Mutating a minibinder against a MarR-type protein

The target was an HTH marR-type domain-containing protein from Actinomycetes: MTSAAEPNTAPTDAQLAFVEDYALVLEQMGLVRMVGRTVGWLLVCDPPEQTFNQITEALQASKGSISGALKTLTTMRWVDKTSKPGDRRDYYYIRPGILPELTRQQSGIYDSLTAVTARGLALFDDPEGGDAARIRDTHGFFAWMGKELPALIDRWEAEHGGGAR

The starting design was an 86-residue helical minibinder: GRSIREELVDALPSRSSFRRFARRILREMLRNNTVDPQLLSNLMFLYWLFGLKQLARAVQAVAAGDAETAEAALEADEAEEEEEER

The site combined the target's Met29 to Val32 stretch, the helix end and loop from Thr72 to Trp78, and a helical face bearing Leu102, Gln105 and Ile109. The binder met these mainly with its third and fourth helices, while its first helix lay against target Thr138 and Phe141. Every structure and binding effect described here was computed, not measured.

The first candidate, I25R+P37A+M44L, was predicted to hurt binding badly and was dropped. In the binder's third helix, Pro37 had rested against target Arg77, and Met44 against target Leu31, Met76 and Trp78. Binder Ile25 had no lasting contact. The mutant could not be placed reliably, leaving the cause unclear.

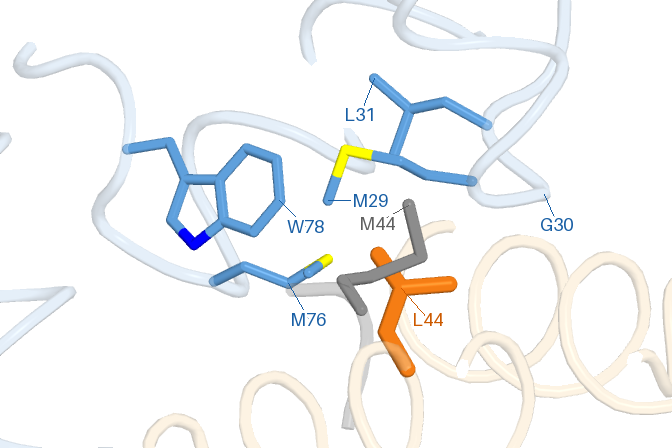
M44L beside target Leu31, Met76 and Trp78, with the old side chain gray, the new one orange and target residues blue. Dashes in these pictures mark polar contacts in a single prediction; the discussion ignores those that don't recur across predictions.

With V35E+L40F+R57M, the target was expected to be held far more weakly, so the starting design stayed. Binder Val35 and Leu40 had only grazed the area around target Thr75, and binder Arg57 had brushed target Glu27 and Gly30. Added charge or bulk may have fitted poorly, but no trustworthy complex emerged to show it.

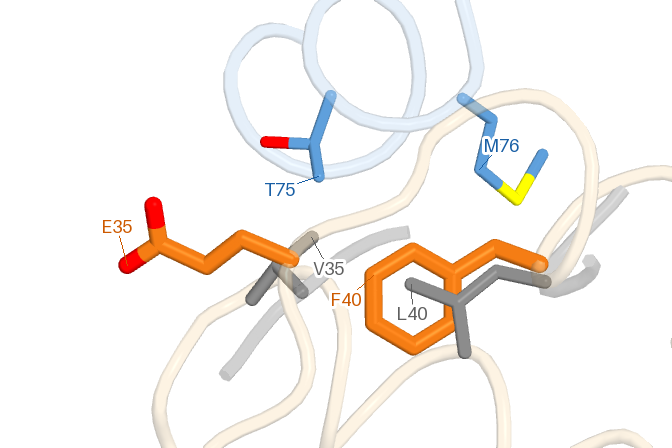
L40F and V35E near target Thr75 and Met76.

Incorporating S41N+N42D greatly boosted predicted affinity, giving a new running best. In the third helix, binder Asn41 kept serine's hydrogen bond to target Trp78, added one to the backbone of target Met76, and reached target Leu102. Its longer amide plausibly bridged this region better than a short hydroxyl. Binder Asp42 stayed against target Ile109 but left Gln105. Neither mutation was tested alone.

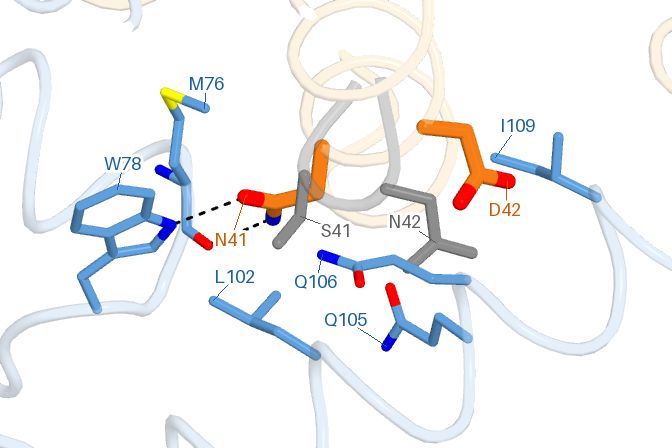
S41N and N42D among target Met76, Trp78, Leu102, Gln105 and Ile109.

Under P13V+Q38E+W48I, the modelled interface became stronger, and all three were kept. Binder Glu38 added a backbone hydrogen bond to target Gln105, and the smaller binder Ile48 still met target Met29. Binder Val13 touched target Val116 more lightly than proline had, but binder Val9 and Leu12 now settled against it. Removing proline may have let the first helix shift.

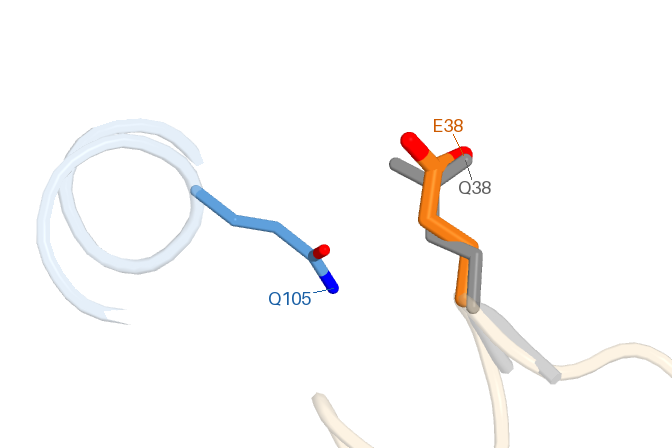
Q38E beside target Gln105.

Engineered into the running best, E38T+D42Q+A63T sharply loosened predicted binding and was discarded. Binder Glu38 and Asp42 had both been hydrogen bonded to target Gln105, while Ala63, in the binder's fourth helix, nestled against target Thr72, Thr75 and Met76. A branched threonine might have crowded that spot, though the new complex was too uncertain to tell.

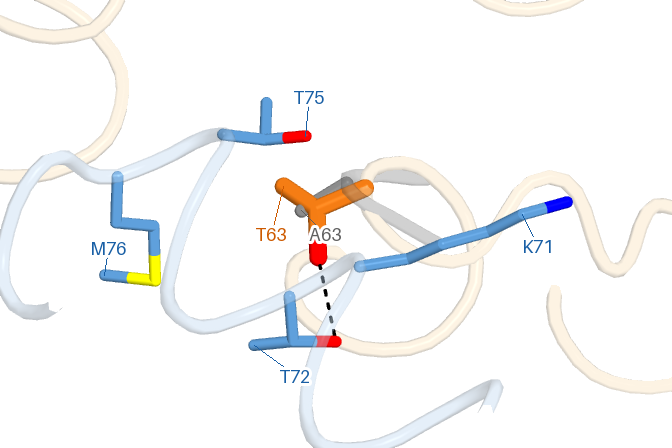
A63T near target Thr72, Thr75 and Met76.

The binder bearing P37A+Q54P+A70L was predicted to stick better than the running best, and replaced it. Binder Ala37 kept proline's contact with target Arg77 and added Met76, while binder positions 54 and 70 stayed off the interface. Elsewhere, binder Tyr47 moved onto target Met29 and Gly30, as binder Met44 and Ile48 lost target Leu31 and Met29, respectively. P37A had also been in the first candidate, so a losing combination need not condemn each member.

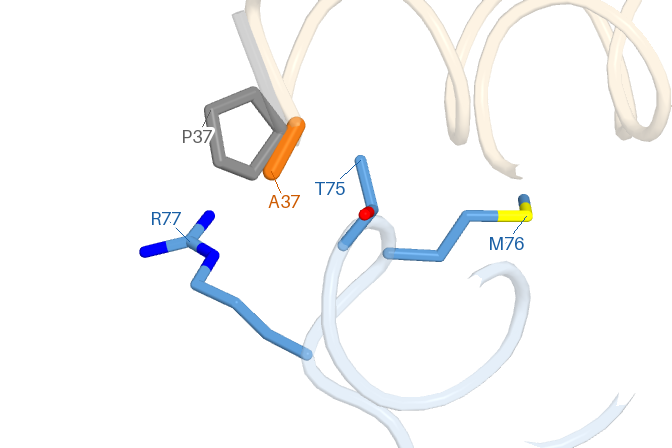
P37A beside target Thr75, Met76 and Arg77.

Binding was computed for A37P+E38Q+A63M, which hurt it severely and was not kept. The restored binder Pro37 lost target Met76 and Arg77, and binder Gln38 lost the hydrogen bond to target Gln105. Binder Met63 retained alanine's contacts, but binder Asn41 let go of target Trp78 and Leu102, suggesting that the third helix had been unseated.

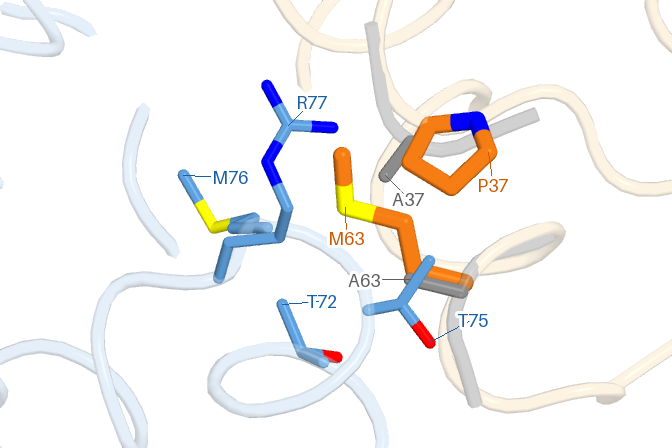
A63M and A37P near target Thr72, Thr75, Met76 and Arg77.

With Y47A, the target was expected to be held more tightly, and the mutation was carried forward. Binder Ala47 gave up tyrosine's contacts with target Met29 and Gly30. In exchange, binder Asn41, Met44 and Ile48 regained target Met76, Leu31 and Met29, respectively. The large ring had probably kept its neighbours in the third helix from sitting closely.

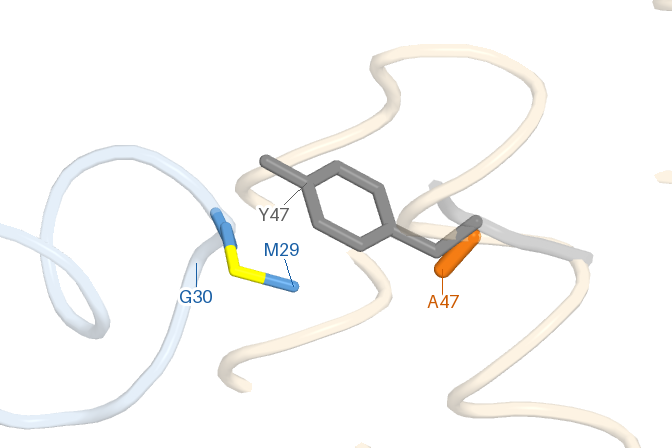
Y47A beside target Met29 and Gly30.

Incorporating A37W+D42S reduced predicted affinity, and the pair was dropped. Binder Trp37 held target Arg77 but lost Met76, while binder Ser42 lost the hydrogen bond to target Gln105. Tryptophan may have been too bulky, serine too short, or both.

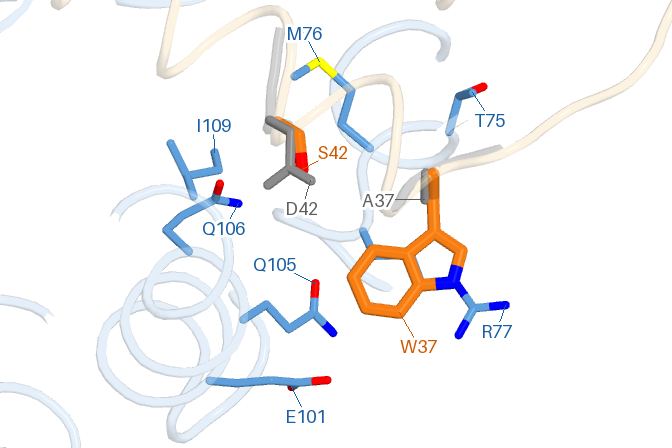
A37W and D42S with target Met76, Arg77, Gln105 and Ile109.

Under A64H, the modelled interface became neither clearly stronger nor weaker, so alanine stayed. From the fourth helix, binder His64 made fuller contact with target Gly68 and Lys71, and binder Arg57 formed a salt bridge with target Glu27. However, binder Leu40 and Asn41 lost packing against target Met76, perhaps cancelling those gains.

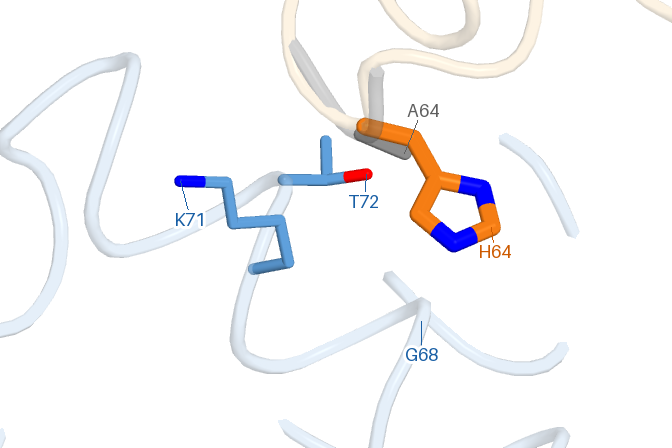
A64H near target Gly68, Lys71 and Thr72.

Engineered into the running best, V13Q+I48Y roughly preserved predicted binding and was not adopted. Binder Gln13 still met target Val116, and binder Tyr48 still met target Met29. Both positions seemed to accept quite different side chains.

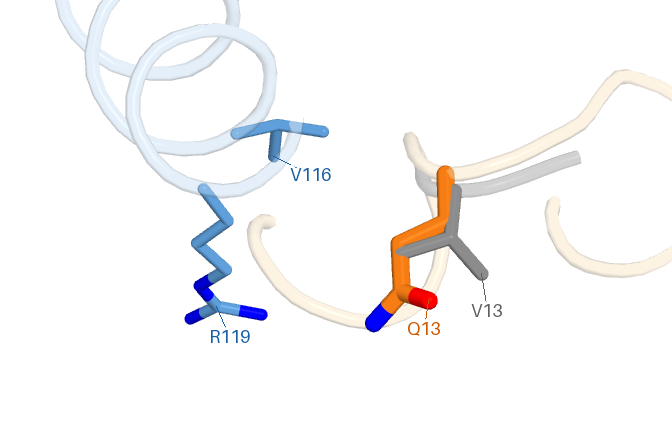
V13Q beside target Val116 and Arg119.

The binder bearing L8F+L12P+A37G was predicted to stick worse than the running best and was set aside. Binder Pro12 lost leucine's contacts with target Ser112, Leu113 and Val116, and binder Phe8 lost a faint touch on target Ile109. Binder Gly37 only skimmed target Met76 and Arg77. Proline and glycine both removed nonpolar surface and can also destabilize helices.

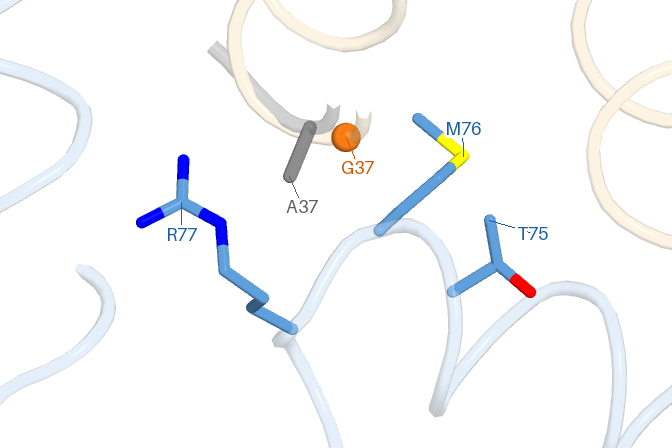
A37G near target Thr75, Met76 and Arg77.

Binding was modelled for R5H+F45E+F50V, which hurt it and was rejected. Binder Phe45 had lain against target Gln106, Ile109 and Tyr110. Glutamate gained a hydrogen bond to the backbone of target Gln106 but lost Tyr110, and its charge probably suited this largely nonpolar patch poorly. Binder His5 lost the hydrogen bond to target Ser112, and binder Val50 fell short of target Leu113.

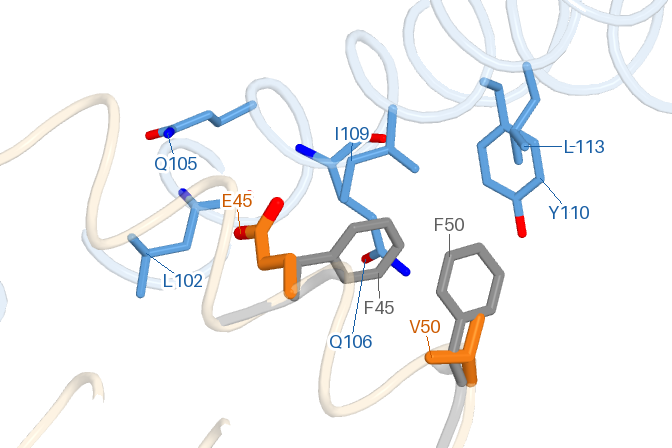
F45E and F50V with target Gln106, Ile109, Tyr110 and Leu113.

With N41I+F45L+L46F, the target was expected to be held much more weakly, and the running best stood. Binder Ile41 still touched target Met76 and Leu102, but its hydrocarbon side chain could not make asparagine's hydrogen bonds. Binder Leu45 lost most of the ring's contacts, while binder Phe46 merely kept target Ile109. Either loss could have mattered.

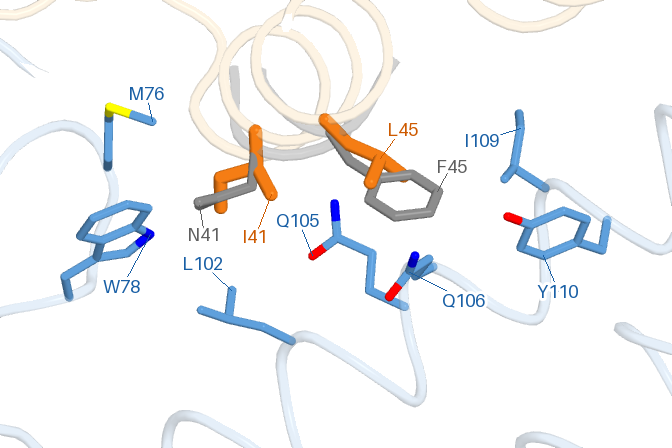
N41I and F45L among target Met76, Trp78, Leu102, Gln106 and Tyr110.

Incorporating R5Q did not appreciably alter predicted affinity, and arginine stayed. Binder Gln5 also hydrogen bonded to target Ser112, suggesting that this first-helix position did not need a positive charge.

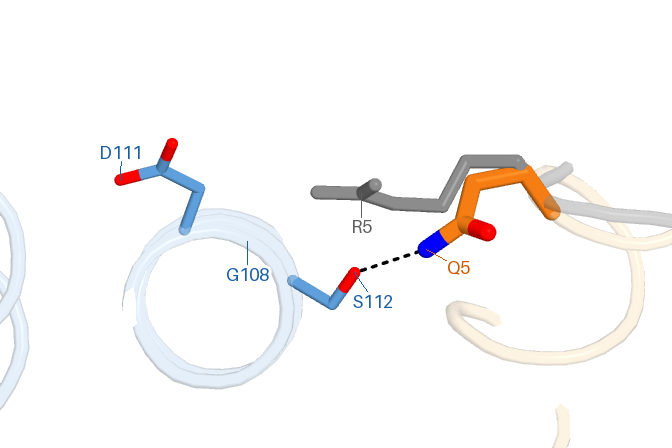
R5Q near target Gly108, Asp111 and Ser112.

Under V9W+A63L, the computed interface became far weaker, and the pair was discarded. Binder Trp9 gained a hydrogen bond to target Ser112, but binder Leu63 lost target Met76 and the backbone hydrogen bond to target Thr75. Binder Leu12, Val13 and Ala37 also shed contacts, as though the larger side chains had propped the proteins apart.

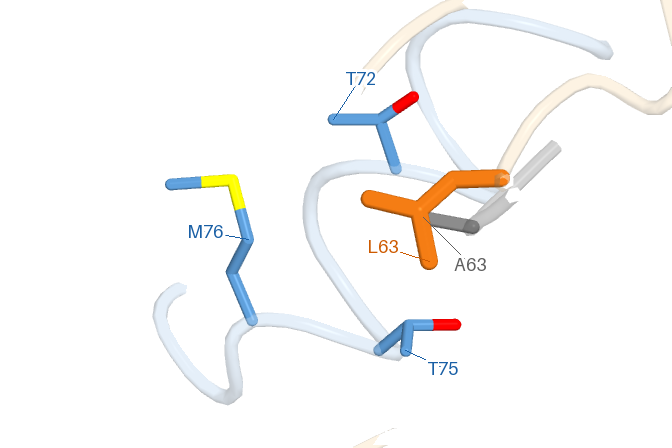
A63L beside target Thr72, Thr75 and Met76.

Engineered into the running best, the R57M mutation left predicted binding about the same and was not kept. Binder Met57 leaned on target Val32, which arginine had only brushed, but this nonpolar contact from the fourth helix apparently added little.

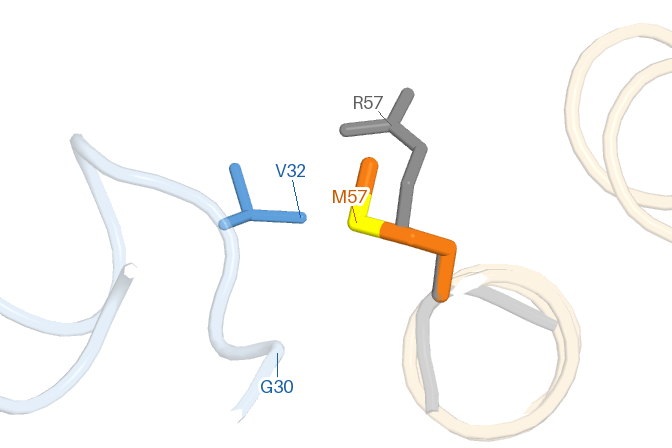
R57M near target Gly30 and Val32.

The binder bearing R5D+I48V+A64G was predicted to stick about as well as the running best, which remained in place. Binder Asp5 lost the hydrogen bond to target Ser112, binder Val48 kept target Met29, and binder Gly64 gained a backbone hydrogen bond to target Thr72. These changes may have been minor or may have offset each other.

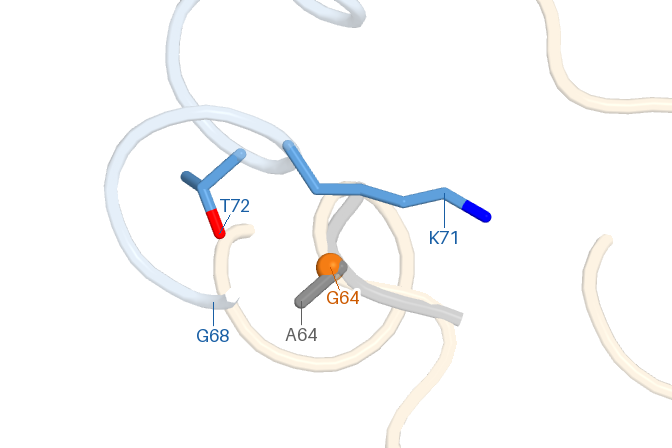
A64G near target Gly68, Lys71 and Thr72.

The best design overall carried P13V+P37A+Q38E+S41N+N42D+Y47A+W48I+Q54P+A70L and was predicted to bind far better than the start, with a confidently modelled interface: GRSIREELVDALVSRSSFRRFARRILREMLRNNTVDAELLNDLMFLAILFGLKPLARAVQAVAAGDAETLEAALEADEAEEEEEER

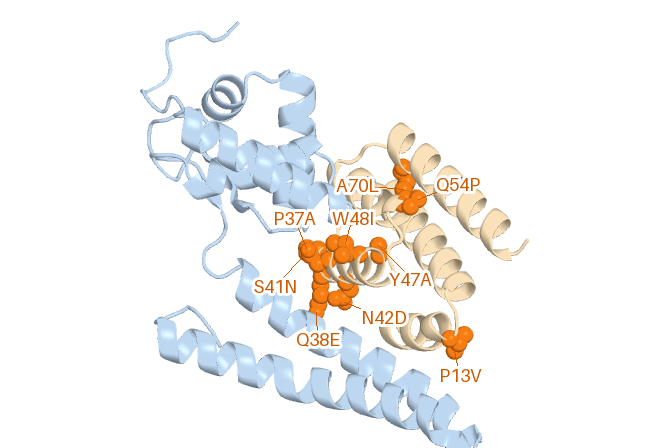
The final complex, with the target pale blue, the binder pale orange and side chains that differ from the start as orange spheres.

For this target, the predictions favored an interface built around the binder's third helix. That meant Asn41 to hydrogen bond with target Met76 and Trp78, Glu38 and Asp42 facing target Gln105, and an aromatic Phe45 against target Ile109 and Tyr110. Nonpolar binder residues filled in around them: Ala37 and Met44 on target Met76, and Leu12 on target Leu113 and Val116. In the binder's fourth helix, the never-mutated Gln60 bonded to the backbone of target Gly30 and Val32, and a small Ala63 fitted against target Thr75. Most of these preferences were inferred from combined mutations.

Binder positions 5, 13, 48, 57 and 64 appeared tolerant. The predictions disfavored tyrosine relative to alanine at binder position 47, along with every candidate that enlarged Ala63, replaced Asn41, Asp42 or Phe45, or put proline at position 12. Close seating against target Met76 seemed to count for more than extra contacts at the rim.